A cysteine sits midway along the helical face of this site, with a leucine, a histidine and an arginine around it and a few strands alongside. The target is a LAGLIDADG homing endonuclease domain-containing protein from Flaumdravirus, possibly a single domain of it, and its partner is a 70-residue minibinder. No binder here has been made or tested, so all structures and binding effects are predictions.

Target sequence: MNHDYVAGLFDGEGCFVITISKNTGKVRRQEFYYKAEAAIEIREEFLVDLLISLYGGNKTKKLPRKEGHSTTYRWKINGENLKAFCQHMDGRFLLKAEQSKVILEFFKVGEGKTTTALTDDQIAKQLHLRCVIMNLNKKGVSHG

Starting binder sequence: SSLLSLLRRAPKYYRESAKDSDAKALQELYIEELLEVGRRFYEEGGDSEFSGGISFEEFRELVEREMSAQ

Here is the predicted structure of the unmutated complex.
Amino acid sequence: MNHDYVAGLFDGEGCFVITISKNTGKVRRQEFYYKAEAAIEIREEFLVDLLISLYGGNKTKKLPRKEGHSTTYRWKINGENLKAFCQHMDGRFLLKAEQSKVILEFFKVGEGKTTTALTDDQIAKQLHLRCVIMNLNKKGVSHG
Amino acid sequence: SSLLSLLRRAPKYYRESAKDSDAKALQELYIEELLEVGRRFYEEGGDSEFSGGISFEEFRELVEREMSAQ
């Protein structure tokens, strides 16, 4: 499986998101944090397995909720693996290039070797980037 | 690190990124996100210093007022 094929698959079936999660650490300087994620949900388990072997990430089996629907498999990726994925895909997306760039900007906000909490300005920037990517994802759907 | 600090800082990025056609959509998303952050803080028993000593209802009113002024 080559990077151009994966870019096409992700353009059609993938999603980039920035989610909000609660901070459950013992020593917390923030009540919550933002997390960049990407996912593909498809019927073909072997493709999810290949994506994991090539880029890392996790697989979740999704049983159908409605009669007549098929089992699907979700490939989910975050952290340094997601950052590397977006760097590998640079210039290859036709539909989700802007969202991929927002994810890379998200990683730049938190870039560093420290375990310290983000500043209020950094958190505000991440909040902004989540709003930007939600808006971009909305525009892609509105023409469907 | 407080809700009030986020409310003061977030409009800076919104204004620099908004285009005419996107401005209202982004404003609505900013309001929704600030309220979600506030709700998570209050529902999970967050630090009073993070809230700046105000209630969620007071925070909601500030968000709606401040973002409407943008």

The binder presents two helices. The first lies against the target helix from Asp120 to His128, and the second runs from target Asn135 past Cys131 to the strands bearing Ile20, Lys22, Phe32 and Tyr34. Each candidate is built on the template, meaning the best design so far, and compared with it.

For p.Arg9Tyr, predicted binding to the target is steady. In the binder's first helix, Arg9 rests against target Asp120 and Asp121 and forms a salt bridge with the latter. Tyrosine keeps the packing without the charge, which suggests that this bridge is dispensable. The starting design remains the template.

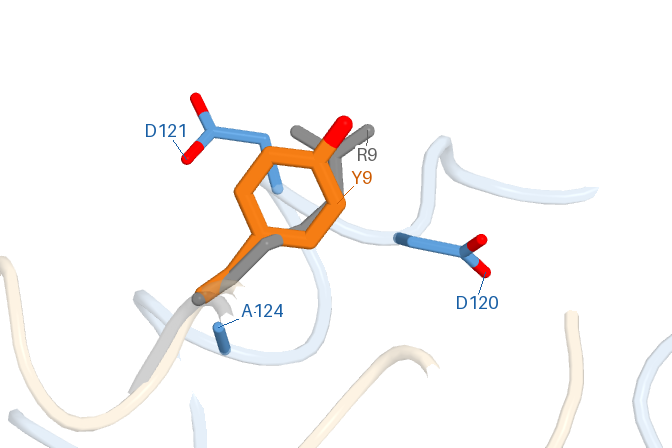
The p.Arg9Tyr substitution, with the old side chain in gray, the new one in orange, and target Asp120, Asp121 and Ala124 in blue. Here and below, any dashes link polar atoms that lie close in one sampled model; some don't hold up in repeat predictions, and the text doesn't count them.

Against the template, the candidate with p.Glu33Asp and p.Leu34Arg loses heavily on predicted affinity. Binder Glu33, in the second helix, hydrogen-bonds to target Tyr34, pairs with Arg130, and packs against both as well as Leu127 and Cys131. Aspartate keeps the polar links but packs only against Leu127. Binder Arg34 still meets Leu127 and adds a hydrogen bond to target Tyr34, though it brings charge to a hydrophobic contact. Contacts also shift along both helices, and either substitution could be responsible.

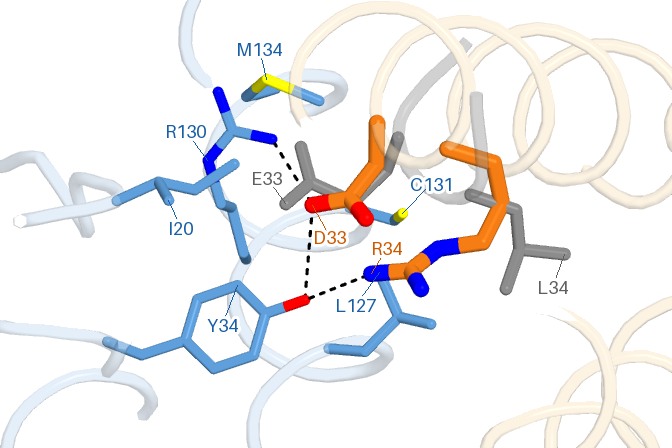
The p.Glu33Asp and p.Leu34Arg substitutions with target Ile20, Tyr34, Leu127, Arg130, Cys131 and Met134.

Note on p.Arg40Asp: computed binding goes down. Arg40, late in the binder's second helix, lies against target Ile20, whereas aspartate only grazes Lys22. Binder Glu33 also stops packing against target Tyr34. A short, charged side chain probably cannot cover the isoleucine as arginine's long aliphatic stem does.

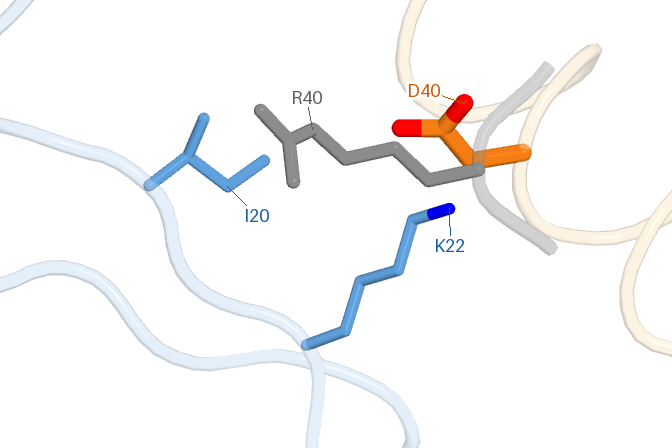
The p.Arg40Asp substitution beside target Ile20 and Lys22.

With p.Tyr30Asn and p.Gly46Arg, the modelled association seems to deteriorate sharply. In the template, Tyr30 of the second helix covers target Leu127, His128 and Cys131 and hydrogen-bonds to the histidine, while binder Gly46 sits in a loop with no lasting contact. The candidate cannot be placed reliably on the target. Losing the aromatic ring is a plausible cause, although replacing a flexible loop glycine could also disturb the binder.

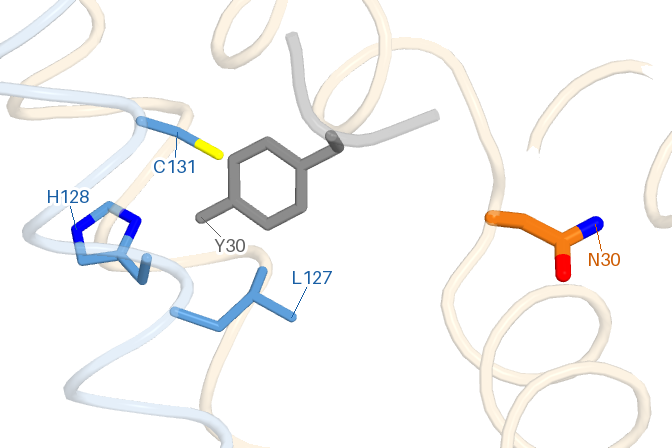
The p.Tyr30Asn substitution, laid onto the earlier design's pose, with target Leu127, His128 and Cys131.

For p.Tyr13Ser with p.Glu44Tyr, predicted binding is lower. Tyr13 of the binder's first helix spans target Asp121, Ala124, Lys125 and His128 and hydrogen-bonds to Asp121. Serine holds none of these contacts, and binder Lys12 loses its salt bridge to Asp121. In the second helix, Tyr44 meets target Lys22 as the glutamate does, so the contacts point toward position 13 without isolating it.

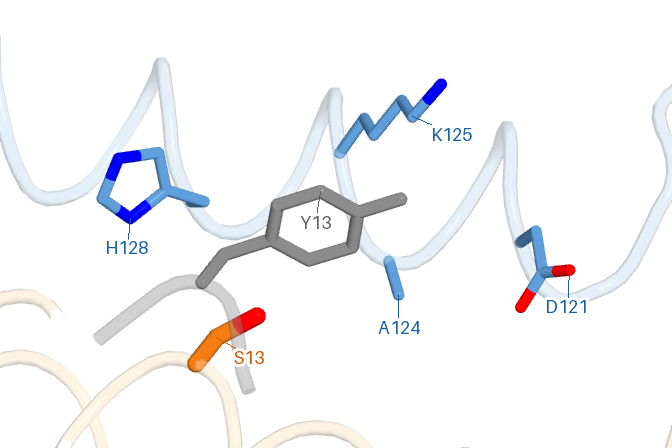
The p.Tyr13Ser substitution with target Asp121, Ala124, Lys125 and His128.

Against the template, the candidate with p.Ser2Asn and p.Glu44Leu wins on predicted affinity. Binder position 2, in the opening loop, only brushes target Asp120 with either residue. Leu44 keeps the contact with target Lys22 and adds one with Glu31. Leucine may help by adding packing and removing a negative charge near that glutamate, though its effect is not separated from that of Asn2. Both substitutions enter the template.

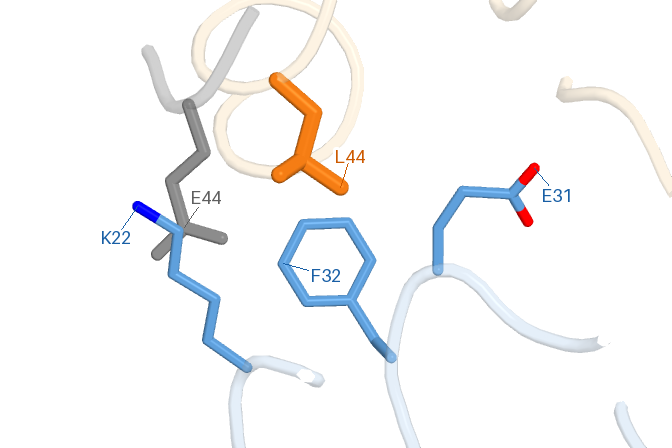
The p.Glu44Leu substitution with target Lys22, Glu31 and Phe32.

Note on p.Leu26Ile: expected binding goes down. In the current template, Leu26 sits early in the second helix and touches target Cys131, but isoleucine touches Asn135 instead. The two residues are equal in size, so shape is the likely issue: isoleucine branches nearer the backbone and suits a helix less well.

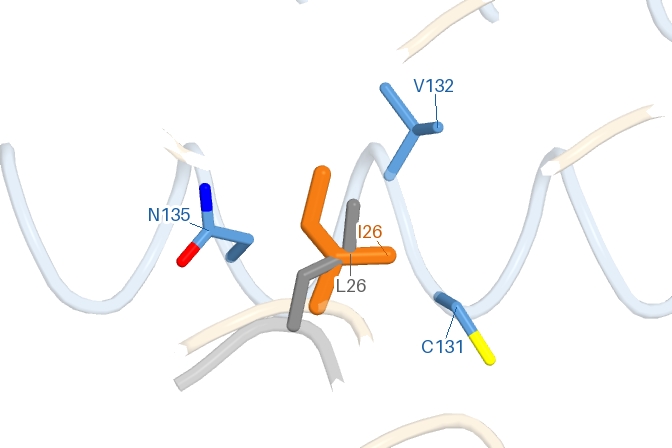
The p.Leu26Ile substitution with target Cys131, Val132 and Asn135.

With p.Ser5Asp, the computed association seems to deteriorate. Ser5, in the binder's first helix, sits against target Asp120 and hydrogen-bonds to it. Aspartate stays in contact but gives up the bond and brings two negative charges together, which probably explains the loss.

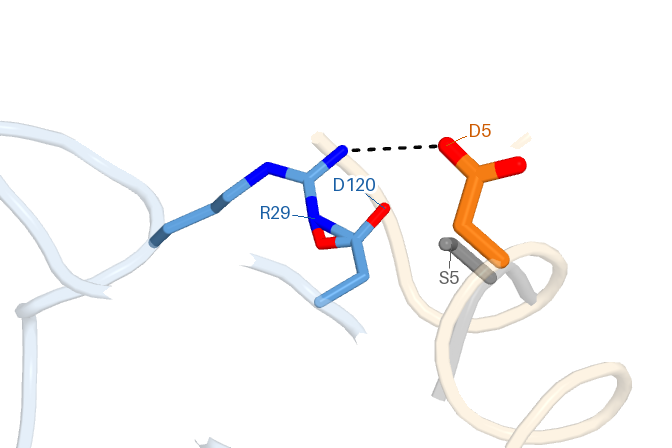
The p.Ser5Asp substitution with target Arg29 and Asp120.

For p.Glu33Asp alone, predicted binding is much lower. The hydrogen bond to target Tyr34, the salt bridge to Arg130 and the contact with Leu127 all survive, but packing against Tyr34, Arg130 and Cys131 disappears. Charge alone appears insufficient, and glutamate's extra methylene seems to let it fill the space while reaching its polar partners. This substitution could by itself account for the earlier result alongside p.Leu34Arg.

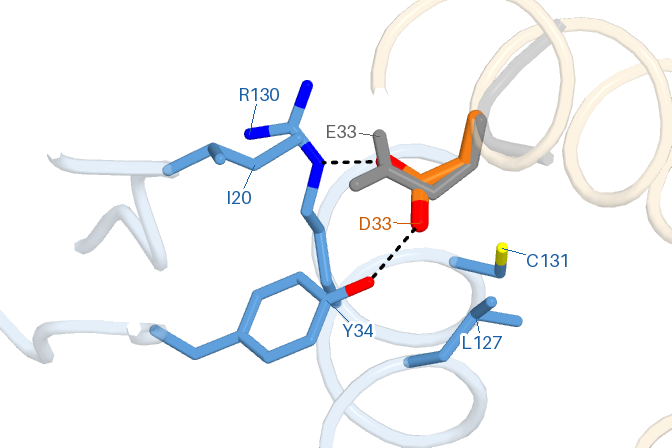
The p.Glu33Asp substitution with target Ile20, Tyr34, Leu127, Arg130 and Cys131.

Against the template, the candidate with p.Tyr13Glu and p.Ala25Gln loses by a wide margin on modelled affinity. The broad footprint of binder Tyr13 shrinks to a glancing contact with target His128, while position 25 in the second helix stays at the fringe near target Asn135. Binder Pro11 and Tyr14 now engage His128, and binder Tyr30 loses its hydrogen bond to it. Removing the ring may rearrange this region, although a contribution from Gln25 cannot be excluded.

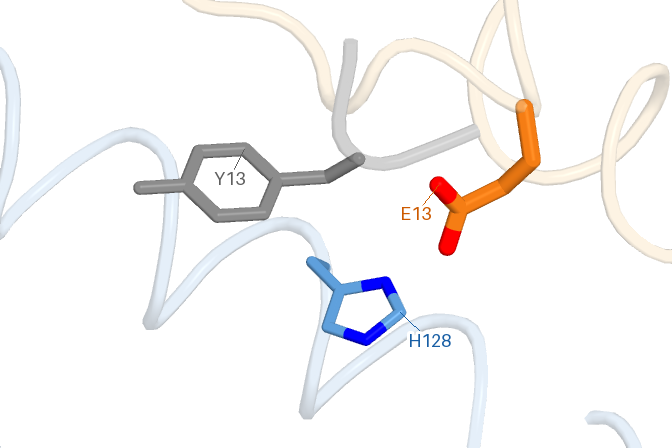
The p.Tyr13Glu substitution near target His128, with the old binder laid onto the new pose.

Note on p.Tyr13Asp with p.Glu33Val: predicted binding drops steeply. The pair removes both the ring that spans target Asp121 to His128 and the carboxylate that links target Tyr34 and Arg130. No dependable bound arrangement emerges, perhaps because each binder helix loses an anchor at once.

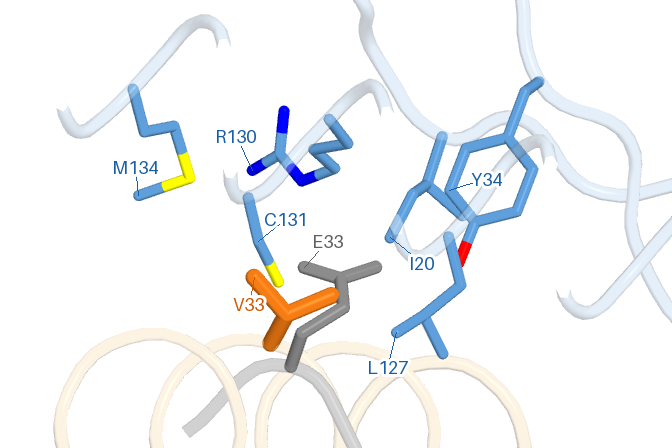
The p.Glu33Val substitution with target Ile20, Tyr34, Leu127, Arg130, Cys131 and Met134.

With p.Glu33Arg, the modelled association seems to deteriorate severely. The binder's position becomes too uncertain for new contacts to be read. In the template's geometry, a longer, positive side chain would face target Arg130, so repulsion and crowding probably replace the salt bridge.

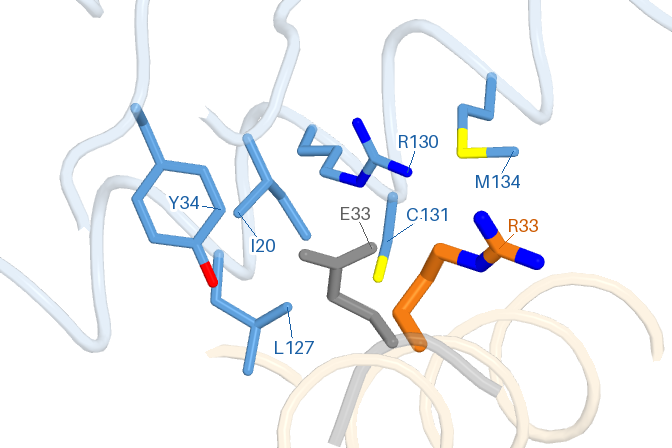
The p.Glu33Arg substitution with target Ile20, Tyr34, Leu127, Arg130, Cys131 and Met134.

For p.Glu33Leu, computed binding is lower. Leucine gives up the polar links to target Tyr34 and Arg130 but nestles against Leu127, Arg130, Cys131 and Met134, and binder Glu36 takes over the salt bridge to Arg130. The loss is smaller than with aspartate, suggesting that packing matters greatly here and that a neighbor can partly supply the charge. Glutamate offers both and stays in the template.

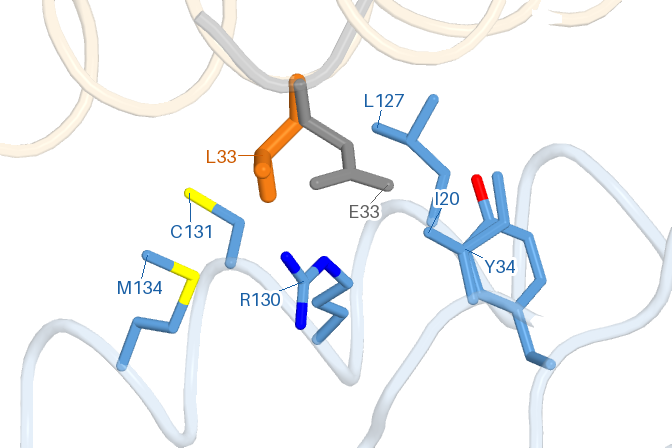
The p.Glu33Leu substitution with target Ile20, Tyr34, Leu127, Arg130, Cys131 and Met134.

Against the template, the candidate with p.Arg9Val and p.Tyr30Gly loses heavily on expected affinity. Binder Arg9 lies against target Asp120 and Asp121 in the template, and Tyr30 against Leu127, His128 and Cys131, but the candidate has no trustworthy placement. Glycine removes the ring and tends to loosen helices. The resemblance to the p.Tyr30Asn candidate implicates position 30, though each carries a second substitution.

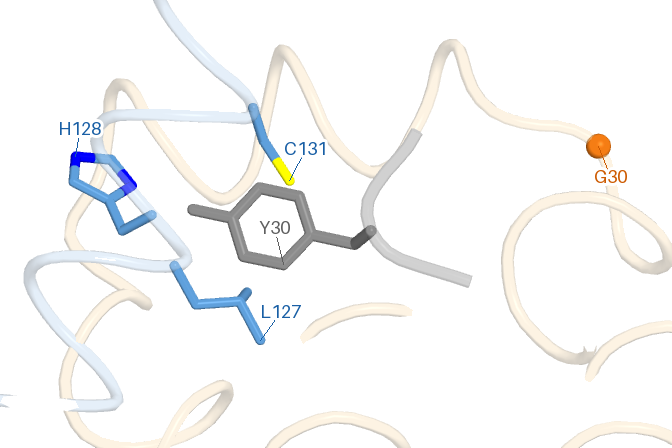
The p.Tyr30Gly substitution, laid onto the earlier design's pose, with target Leu127, His128 and Cys131.

Note on p.Leu26Gly: predicted binding goes far down. The side chain that meets target Cys131 is gone, and the complex can no longer be modelled with confidence. Together with the isoleucine result, this suggests that the position needs both hydrophobic bulk and a residue that favors the helix.

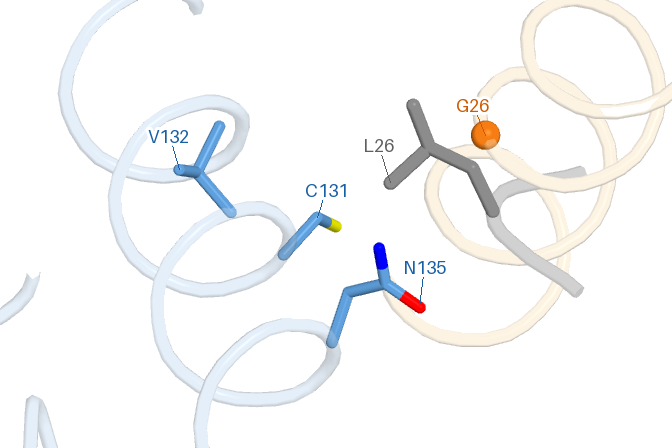
The p.Leu26Gly substitution with target Cys131, Val132 and Asn135.

With p.Arg40Ile, the computed association seems to improve. In this template, binder Arg40 touches target Ile20 and Phe32, and isoleucine keeps both while adding Lys22. Binder Glu43 also gains a salt bridge to Lys22, and binder Leu6 a contact with target Asp120. A nonpolar side chain probably suits this hydrophobic patch better than arginine or aspartate, and removing a positive charge may make Lys22 easier to approach. The substitution joins the template.

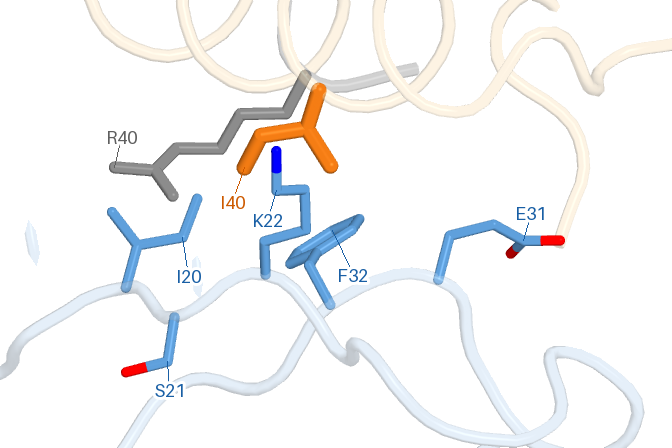
The p.Arg40Ile substitution with target Ile20, Ser21, Lys22, Glu31 and Phe32.

For p.Leu6Ile with p.Leu7Met, predicted binding is about the same. Leu6 of the binder's first helix touches target Phe32, Asp120, Ile123 and Ala124, while isoleucine keeps only Asp120 and Ile123. Position 7 makes no persistent contact either way. A new backbone hydrogen bond between binder Asn2 and target Asp120 may offset the lost packing. Neither substitution is kept.

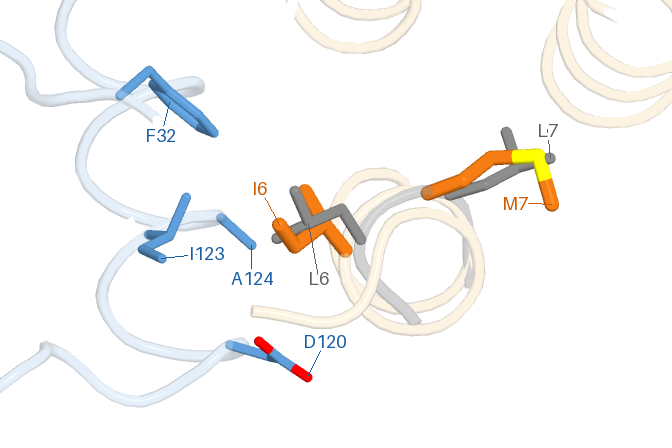
The p.Leu6Ile and p.Leu7Met substitutions with target Phe32, Asp120, Ile123 and Ala124.

The best design overall carries p.Ser2Asn, p.Arg40Ile and p.Glu44Leu. It is predicted to bind far better than the starting design, and its interface is modelled with confidence.

Final binder sequence: SNLLSLLRRAPKYYRESAKDSDAKALQELYIEELLEVGRIFYELGGDSEFSGGISFEEFRELVEREMSAQ

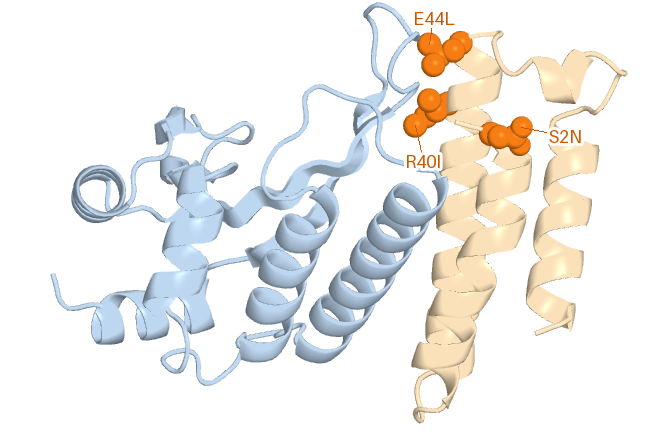
The whole final complex, with the target in pale blue, the binder in pale orange, and side chains that differ from the start as orange spheres.

Against this target, the predictions favor a binder built around Glu33, which has the length to pack against target Leu127 and Cys131 while bonding to Tyr34 and Arg130. They favor leucine at binder position 26, near target Cys131 and Asn135, and tyrosines at 13 and 30 around target His128, although the evidence for the tyrosines comes from paired substitutions. Binder position 5 suits a small, neutral hydrogen-bond donor facing target Asp120, while positions 6 and 9 appear to allow some variation.

The predicted gains come with aliphatic side chains facing the target's strands: isoleucine at binder position 40 over target Ile20, Lys22 and Phe32, and probably leucine at 44 beside Lys22 and Glu31. The predictions disfavor aspartate at binder positions 5 and 40, isoleucine or glycine at 26, and small or acidic replacements for the two tyrosines. They also disfavor shortening Glu33, making it nonpolar or reversing its charge.